# Single-residue replacements in a minibinder against a Streptomyces primase/polymerase

The binder covered a surface of strands and adjoining loops, with hydrophobic and charged side chains, on the N-terminal region of a bifunctional DNA primase/polymerase from Streptomyces. All structures and binding effects here were model predictions, and experiments might show otherwise.

Target sequence: MSNASQADSVWSGRLEPDQATRDTWSSSPHSTVLVGCGLEWDAIVIAPLERGLAALSRLGLPMDRGYPVLADYVRQELIVHVPAGTARRCTAQGTRSLTTGSWLLVPAGQRGSICATWLSIPHHTRLRFVDPGELSDALRQVDQTGAASHASLLPPP

Starting binder, 77 residues: MSEREKEVLKRIEELRKELKNASQEKKNEEIFKLVVEFGLSLREIAFAYIVINNVASIDKEEDEELKSFIEKKLKEL

Structure prediction before any mutation:
């Protein structure tokens, strides 16, 4: 049966899951799968969601070019995939690292569920990752711009 | 999916609904009860956390805190 592992979702299949894991994934009510971080990728969790989106906009990242980005609409967080072992390079406030010892729900299909929705679907044949240092810098710039914009709204003396 | 796995999944989904507004401490206590009843694996424990909290992830610190909580509770039995 040469195609069974290739018939898994493009992303989750890269983890080469055992049969118990595959059975759990196929029974998920929201077409998502649970994957361990740290082997194929790390991720950065950014709160709130709009802050994360602003940071990606400042980086000029096209959302249709296979940089894996998830939204957790329940927590209002953005989840940005970064190269394995690199999550700690993002030092911006209000972020959490998903690396070895962390778990992430990943959509099995193109959309997923409300707590794990693809905003940018991973590339079919090439892993493309956001650089966590550049993400960290972009987040600090977003924070500074937001503070400056808020200050300009203060009444004049 | 085995009958055990179906029952575990059913129990976790029921807990998600029942514990929607519960503290994390209460949620962890209920996960501990599932560990005792079903002998959950580490992956199943992480899955229960994620489903009961209705979130996309459990980070390393959260996972270690949950495991530490469960280990303490098992020693008290």
């Amino acid at each position: 049966m040469s195609n069974a592992s290739q018939a898994d979702s493009v992303w989750s299949g890269r983890l080469e899951p055992d049969q118990a894991t595959r059975d759990t994934w196929s029974s998920s009510p929201h077409s998502t799968v649970l994957v361990g971080c740290g082997l194929e990728w790390d991720a950065i969790v950014i709160a709130p969601l709009e802050r994360g989106l602003a940071a990606l906009s400042r980086l000029g990242l096209p959302m249709d070019r296979g940089y894996p980005v998830l939204a957790d609409y329940v927590r209002q967080e953005l989840i940005v995939h970064v190269p394995a072992g690199t999550a700690r390079r993002c030092t911006a406030q209000g972020t959490r690292s998903l690396t070895t010892g962390s778990w992430l729900l990943v959509p099995a299909g193109q959309r997923g569920s409300i707590c794990a929705t693809w905003l940018s679907i991973p590339h079919h044949t090439r892993l493309r990752f956001v650089d966590p240092g550049e993400l960290s810098d972009a987040l600090r710039q977003v924070d500074q711009t937001g503070a400056a914009s808020h200050a300009s709204l203060l009444p004049p003396p | 999916m085995s009958e055990r796995e179906k029952e575990v999944l059913k129990r976790i989904e029921e807990l998600r609904k029942e514990l929607k507004n519960a503290s994390q401490e209460k949620k962890n206590e209920e996960i501990f009860k599932l560990v005792v009843e079903f002998g959950l694996s580490l992956r199943e424990i992480a899955f229960a956390y994620i489903v009961i909290n209705n979130v996309a992830s459990i980070d390393k610190e959260e996972d270690e805190e949950l495991k530490s909580f469960i280990e303490k509770k098992l020693k008290e039995l």

In the starting model, the binder's third helix lay against target L34, W103 and L105. The following loop ran alongside the target strand containing W103 and L105, and the start of the fourth helix reached target R96. Each variant carried one replacement in the binder and was compared with the current lead, initially the starting design.

1. S57Q replaced a binder loop serine that lay against target L98 and L104. The variant was expected to reduce affinity and was dropped. No reliable binding arrangement emerged, so the cause was uncertain, but the longer polar side chain may have fitted poorly beside the leucines.

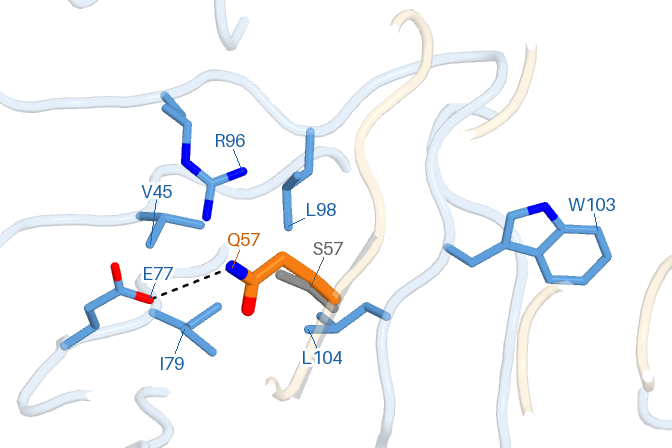
S57Q near target R96, L98 and L104, with the old side chain gray, the new one orange and target residues blue, as in the other close-ups. These views use one predicted model apiece and draw its polar contacts as dashes; a bond that most other predictions lack is treated as absent in the text.

2. A56E altered a loop alanine that rested on target D72 and hydrogen-bonded through its backbone to D72 and the L105 backbone. A large reduction in affinity was predicted, and the variant could not be placed with confidence. Glutamate probably brought both excess bulk and a repelling negative charge next to D72.

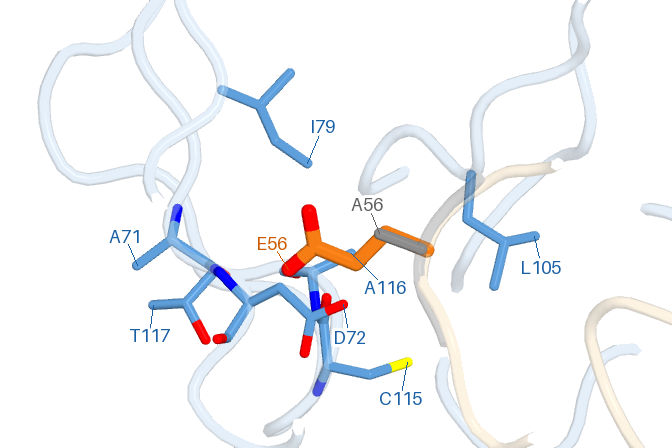
A56E laid onto the earlier design's pose, near target D72, I79 and L105.

3. D59N changed the loop aspartate that formed a salt bridge with target R96. Expected affinity fell sharply, and the binding mode became uncertain. Asparagine is close to aspartate in size but neutral, so the result suggested that the charge itself mattered.

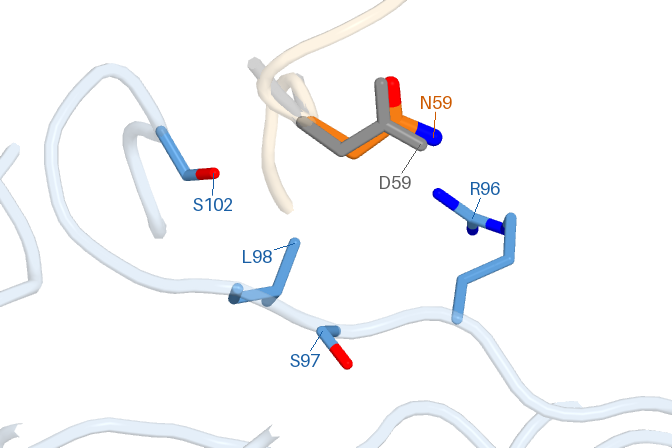
D59N laid onto the earlier design's pose, near target R96, L98 and S102.

4. M1E replaced the binder's first residue, which had no consistent contact with the target. Affinity was expected to stay about the same, and the lead was unchanged. The glutamate also made no lasting contact, which probably explained the tolerance.

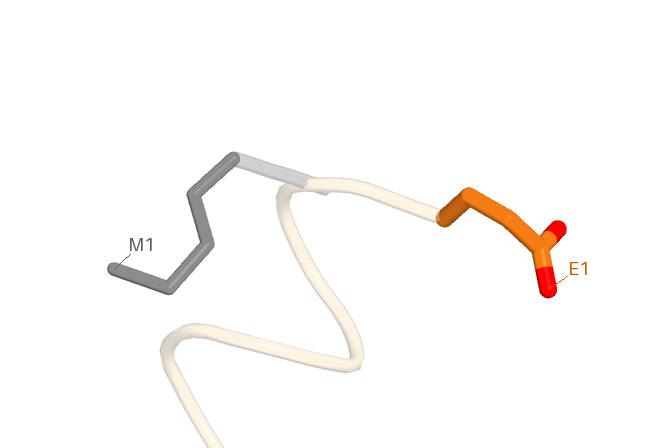
M1E with the old binder laid onto the new pose and no target residue close enough to draw.

5. L9K exchanged a first-helix leucine, also without a stable target contact, for lysine. The prediction showed little change in affinity, and the replacement was not kept. Lysine likewise stayed clear of the target, apparently adding nothing to the interface.

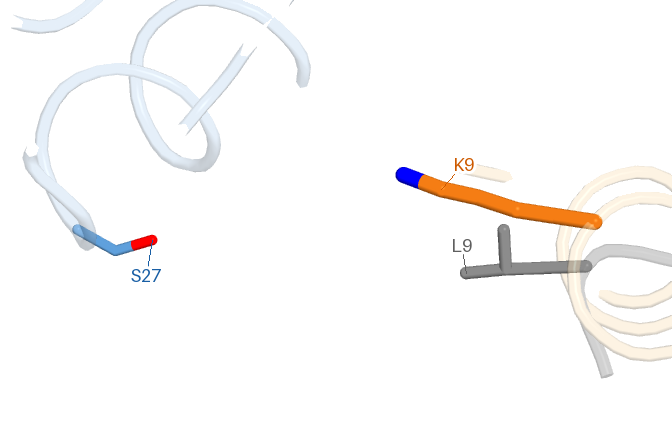
L9K near target S27.

6. A46I enlarged a third-helix alanine that sat against target W103. This was expected to reduce affinity, and no dependable model of the complex resulted. A branched side chain may have held the helix away from the tryptophan ring, where a methyl group had allowed close approach.

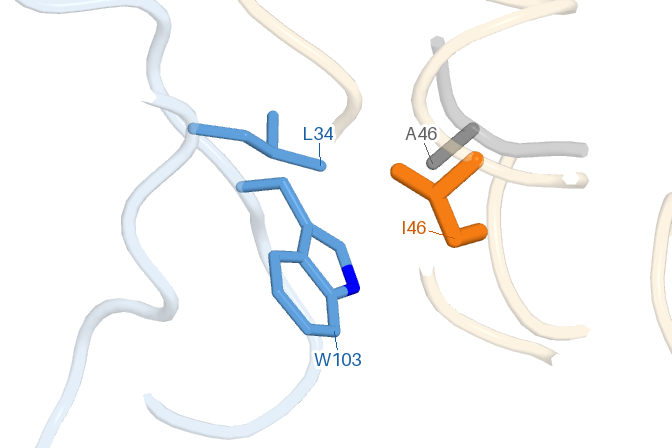
A46I near target L34 and W103.

7. E62Y substituted tyrosine for a fourth-helix glutamate that was salt-bridged to target R96. Predicted affinity declined, and the binder's position was poorly defined. An aromatic ring can stack on arginine, but here that seemed a poor exchange for an opposite charge.

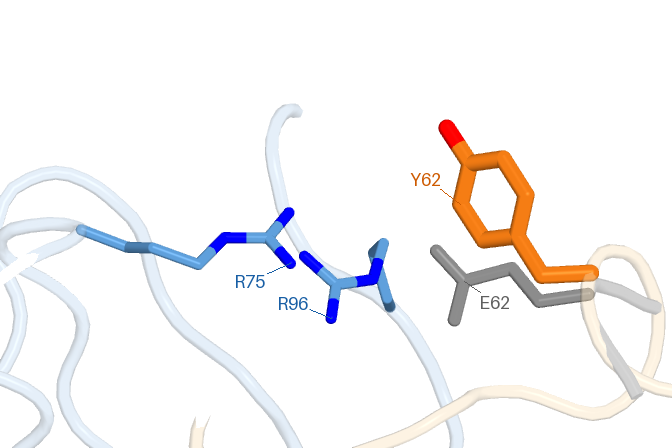
E62Y near target R75 and R96.

8. N54I replaced the loop asparagine that touched target V74. The variant was expected to reduce affinity greatly and gave no trustworthy bound structure. Although isoleucine could suit a valine neighbor, it branches at the beta carbon, next to the backbone, and may have strained the loop.

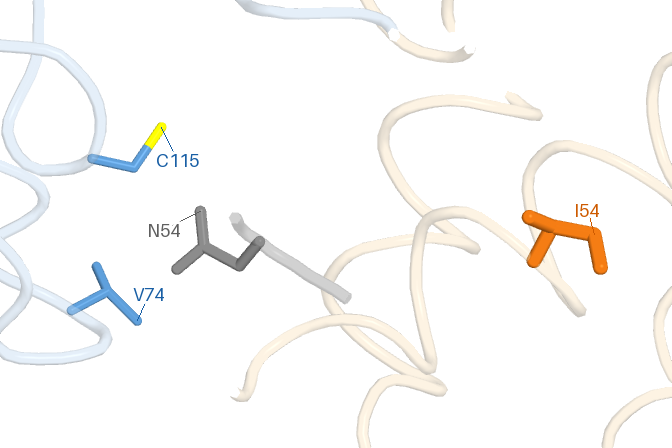
N54I laid onto the earlier design's pose, near target V74 and C115.

9. I50L exchanged a third-helix isoleucine, packed against target L34 and L105, for its isomer. It was expected to enhance affinity greatly, and this variant became the current lead. L50 retained the L105 contact but not that with L34. Elsewhere, binder E13, F47 and V51 gained contact with target P29, while binder S57 lost contact with L104. Moving the branch point outward may have let the helix settle differently, bringing more of the binder against the P29 loop.

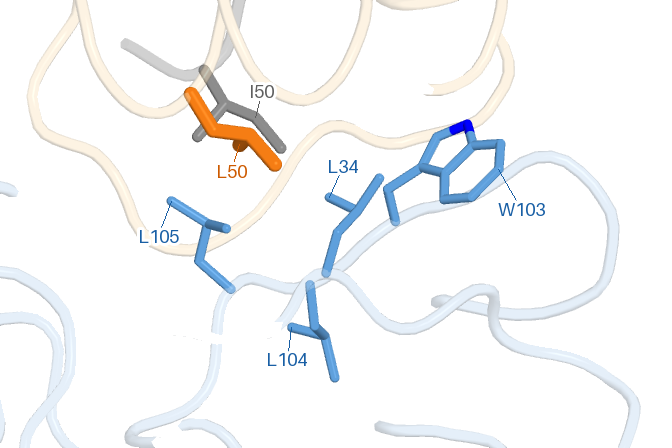
I50L near target L34, W103, L104 and L105.

10. A46G, made on the new lead, removed the methyl group resting on target W103. Expected affinity dropped steeply, with no well-defined complex. Glycine probably gave up the ring contact and destabilized the helix. Together with A46I, this pointed to a narrow size preference centered on alanine.

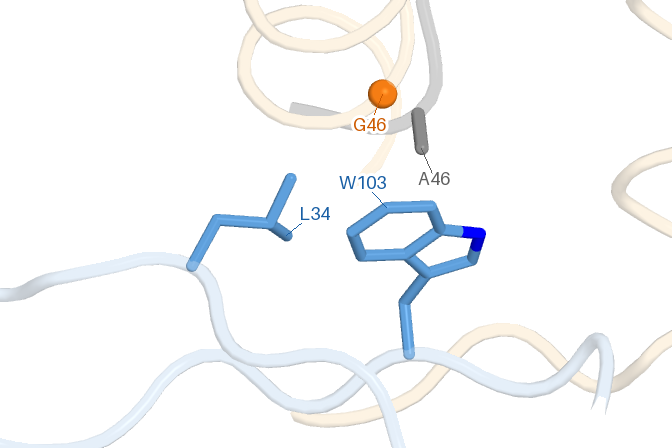
A46G near target L34 and W103.

11. N54M changed the loop asparagine, which in the current lead lay against target C115. Affinity was predicted to be essentially unchanged, so the lead retained asparagine. Methionine only grazed target V74, I114 and C115, and binder D63 came to rest on W103. Like asparagine, methionine is unbranched at the beta carbon, which may explain why it was tolerated where isoleucine had not been.

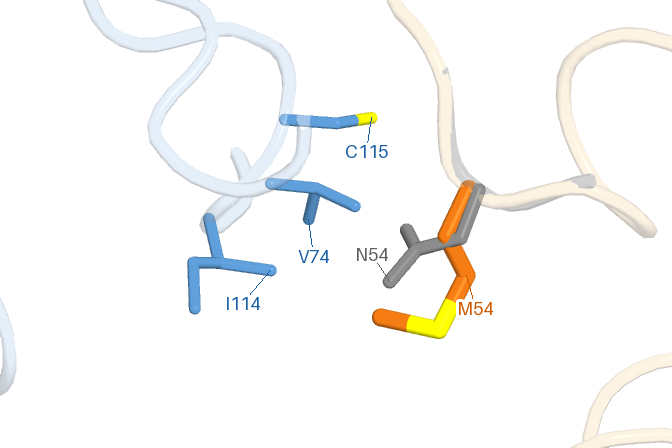
N54M near target V74, I114 and C115.

12. A56E was tested again, now with L50 present; the alanine kept its backbone bonds and touched target A116 as well as D72. Once more it was expected to reduce affinity severely, and no reliable placement was found. The likely crowding and repulsion near D72 thus appeared to apply in both backgrounds.

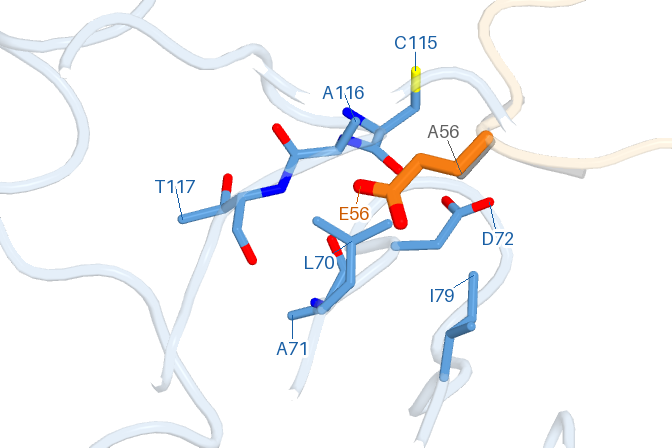
A56E laid onto the earlier design's pose, near target L70, D72 and A116.

13. E13R reversed the charge of a first-helix residue that lay against target P29. Lower affinity was predicted. Arginine made no persistent target contact, and binder F47 and V51 also lost their contacts with P29. The reduction probably reflected the loss of this whole patch, although the contacts did not show why arginine disturbed it.

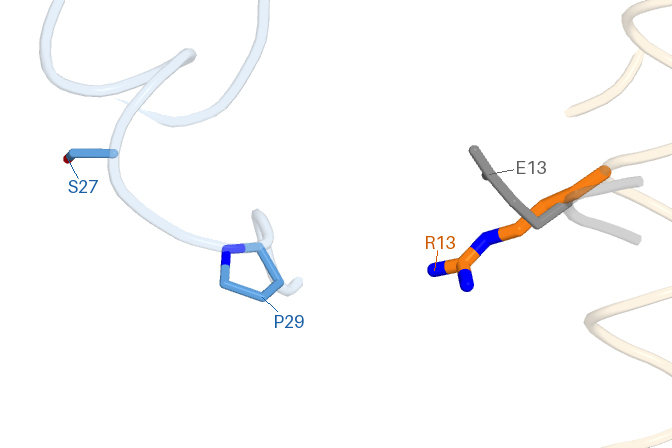
E13R near target S27 and P29.

14. D63N neutralized a fourth-helix aspartate that only brushed target G101 and W103. The replacement was expected to enhance affinity and joined L50 in the current lead. N63 formed a hydrogen bond to the G101 backbone. The likely advantage was that an amide can donate a hydrogen bond to a backbone carbonyl, which a charged carboxylate cannot.

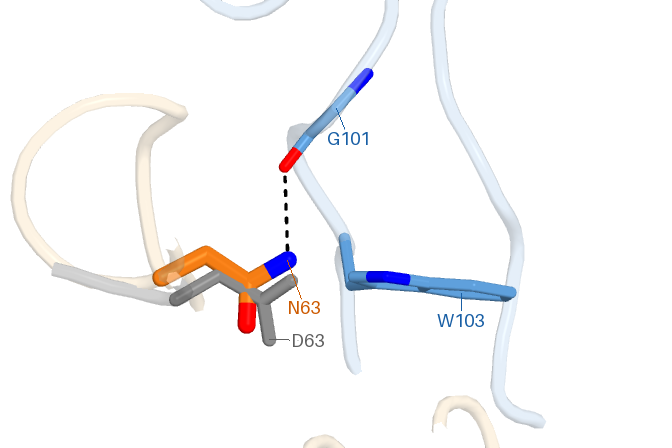
D63N near target G101 and W103.

15. R43K replaced a third-helix arginine that lay against target L34 and W103 and hydrogen-bonded to the L34 backbone. No appreciable change in affinity was expected, and arginine was retained. Lysine preserved the packing without the hydrogen bond, suggesting that the long side chain's contact with this hydrophobic surface mattered more than the bond.

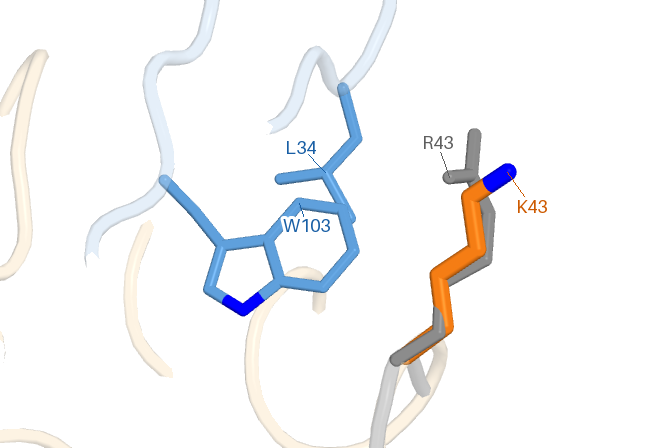
R43K near target L34 and W103.

16. N54G removed the loop side chain that rested on target C115. Computed affinity fell substantially, and the binding mode was unresolved. Glycine may have lost the contact and made the loop too flexible. Across its variants, the position seemed to need a side chain, but one unbranched at the beta carbon.

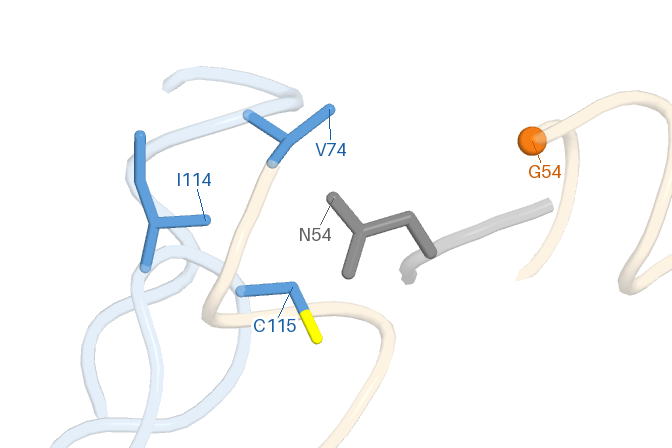
N54G laid onto the earlier design's pose, near target V74, I114 and C115.

17. I58T changed a loop isoleucine that both packed against target W103 and shared a backbone hydrogen bond with it. The variant was expected to reduce affinity strongly and could not be positioned reliably. Threonine retains beta branching and could in principle make the same backbone bond, so the loss of hydrophobic surface against the ring was the likelier cause.

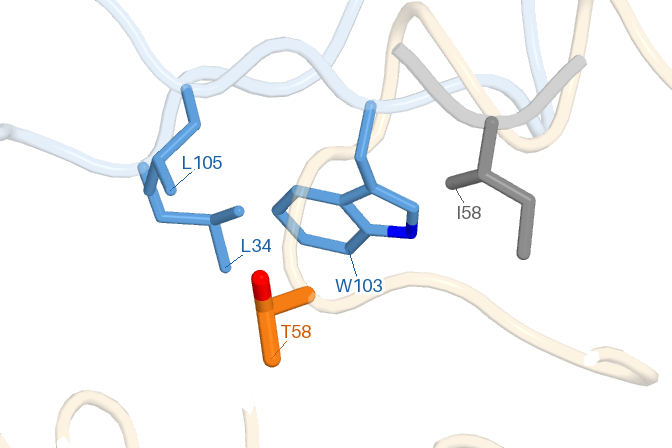
I58T laid onto the earlier design's pose, near target L34, W103 and L105.

18. L50F introduced an aromatic ring at the leucine that now contacted target W103 and L105. A large loss of affinity was predicted, without a credible bound arrangement, and the lead stood. Phenylalanine was probably too large and rigid for a site that distinguished even leucine from isoleucine.

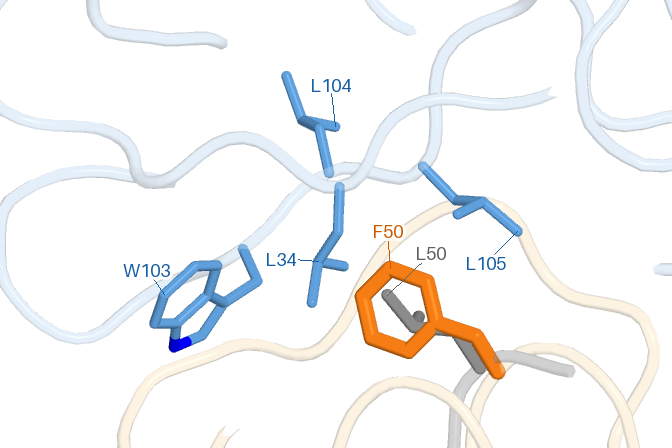
L50F near target L34, W103, L104 and L105.

The best design carried I50L and D63N. Its interface was modelled with confidence, and it was expected to have much higher affinity than the starting binder.

Final binder: MSEREKEVLKRIEELRKELKNASQEKKNEEIFKLVVEFGLSLREIAFAYLVINNVASIDKEENEELKSFIEKKLKEL

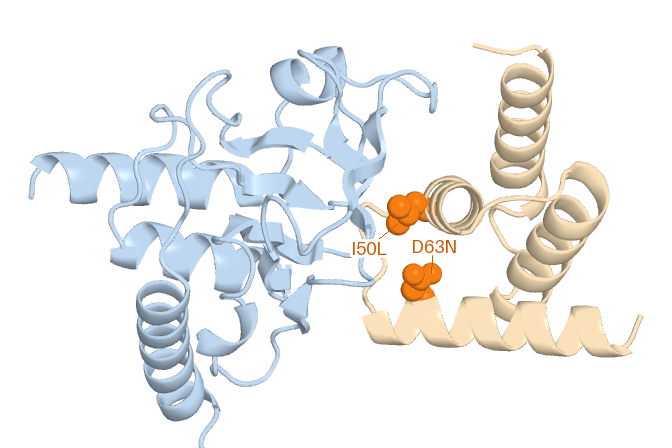
The whole final complex, with the target pale blue, the binder pale orange and the side chains that differ from the start as orange spheres.

The predictions favored a closely fitted hydrophobic contact over target L34, W103 and L105. On the binder, this meant alanine at 46, leucine at 50 and isoleucine at 58, with arginine or lysine at 43. The loop did best with small residues at 56 and 57, and with asparagine or methionine at 54, while the backbones of 56 and 58 paired with the target strand.

Around this center, the models favored acidic residues at binder 59 and 62 facing target R96, with E62 also reaching R75, and an amide at 63 for the G101 backbone. Glutamate was preferred to arginine at 13, beside target P29. Binder M1 and L9 touched target H30 in the final model, so their earlier tolerance might not carry over. The predictions argued against added bulk at 46, 50 or 57, glycine at 46 or 54, beta branching at 54, a smaller polar residue at 58, glutamate beside target D72, and removal of either negative charge facing R96.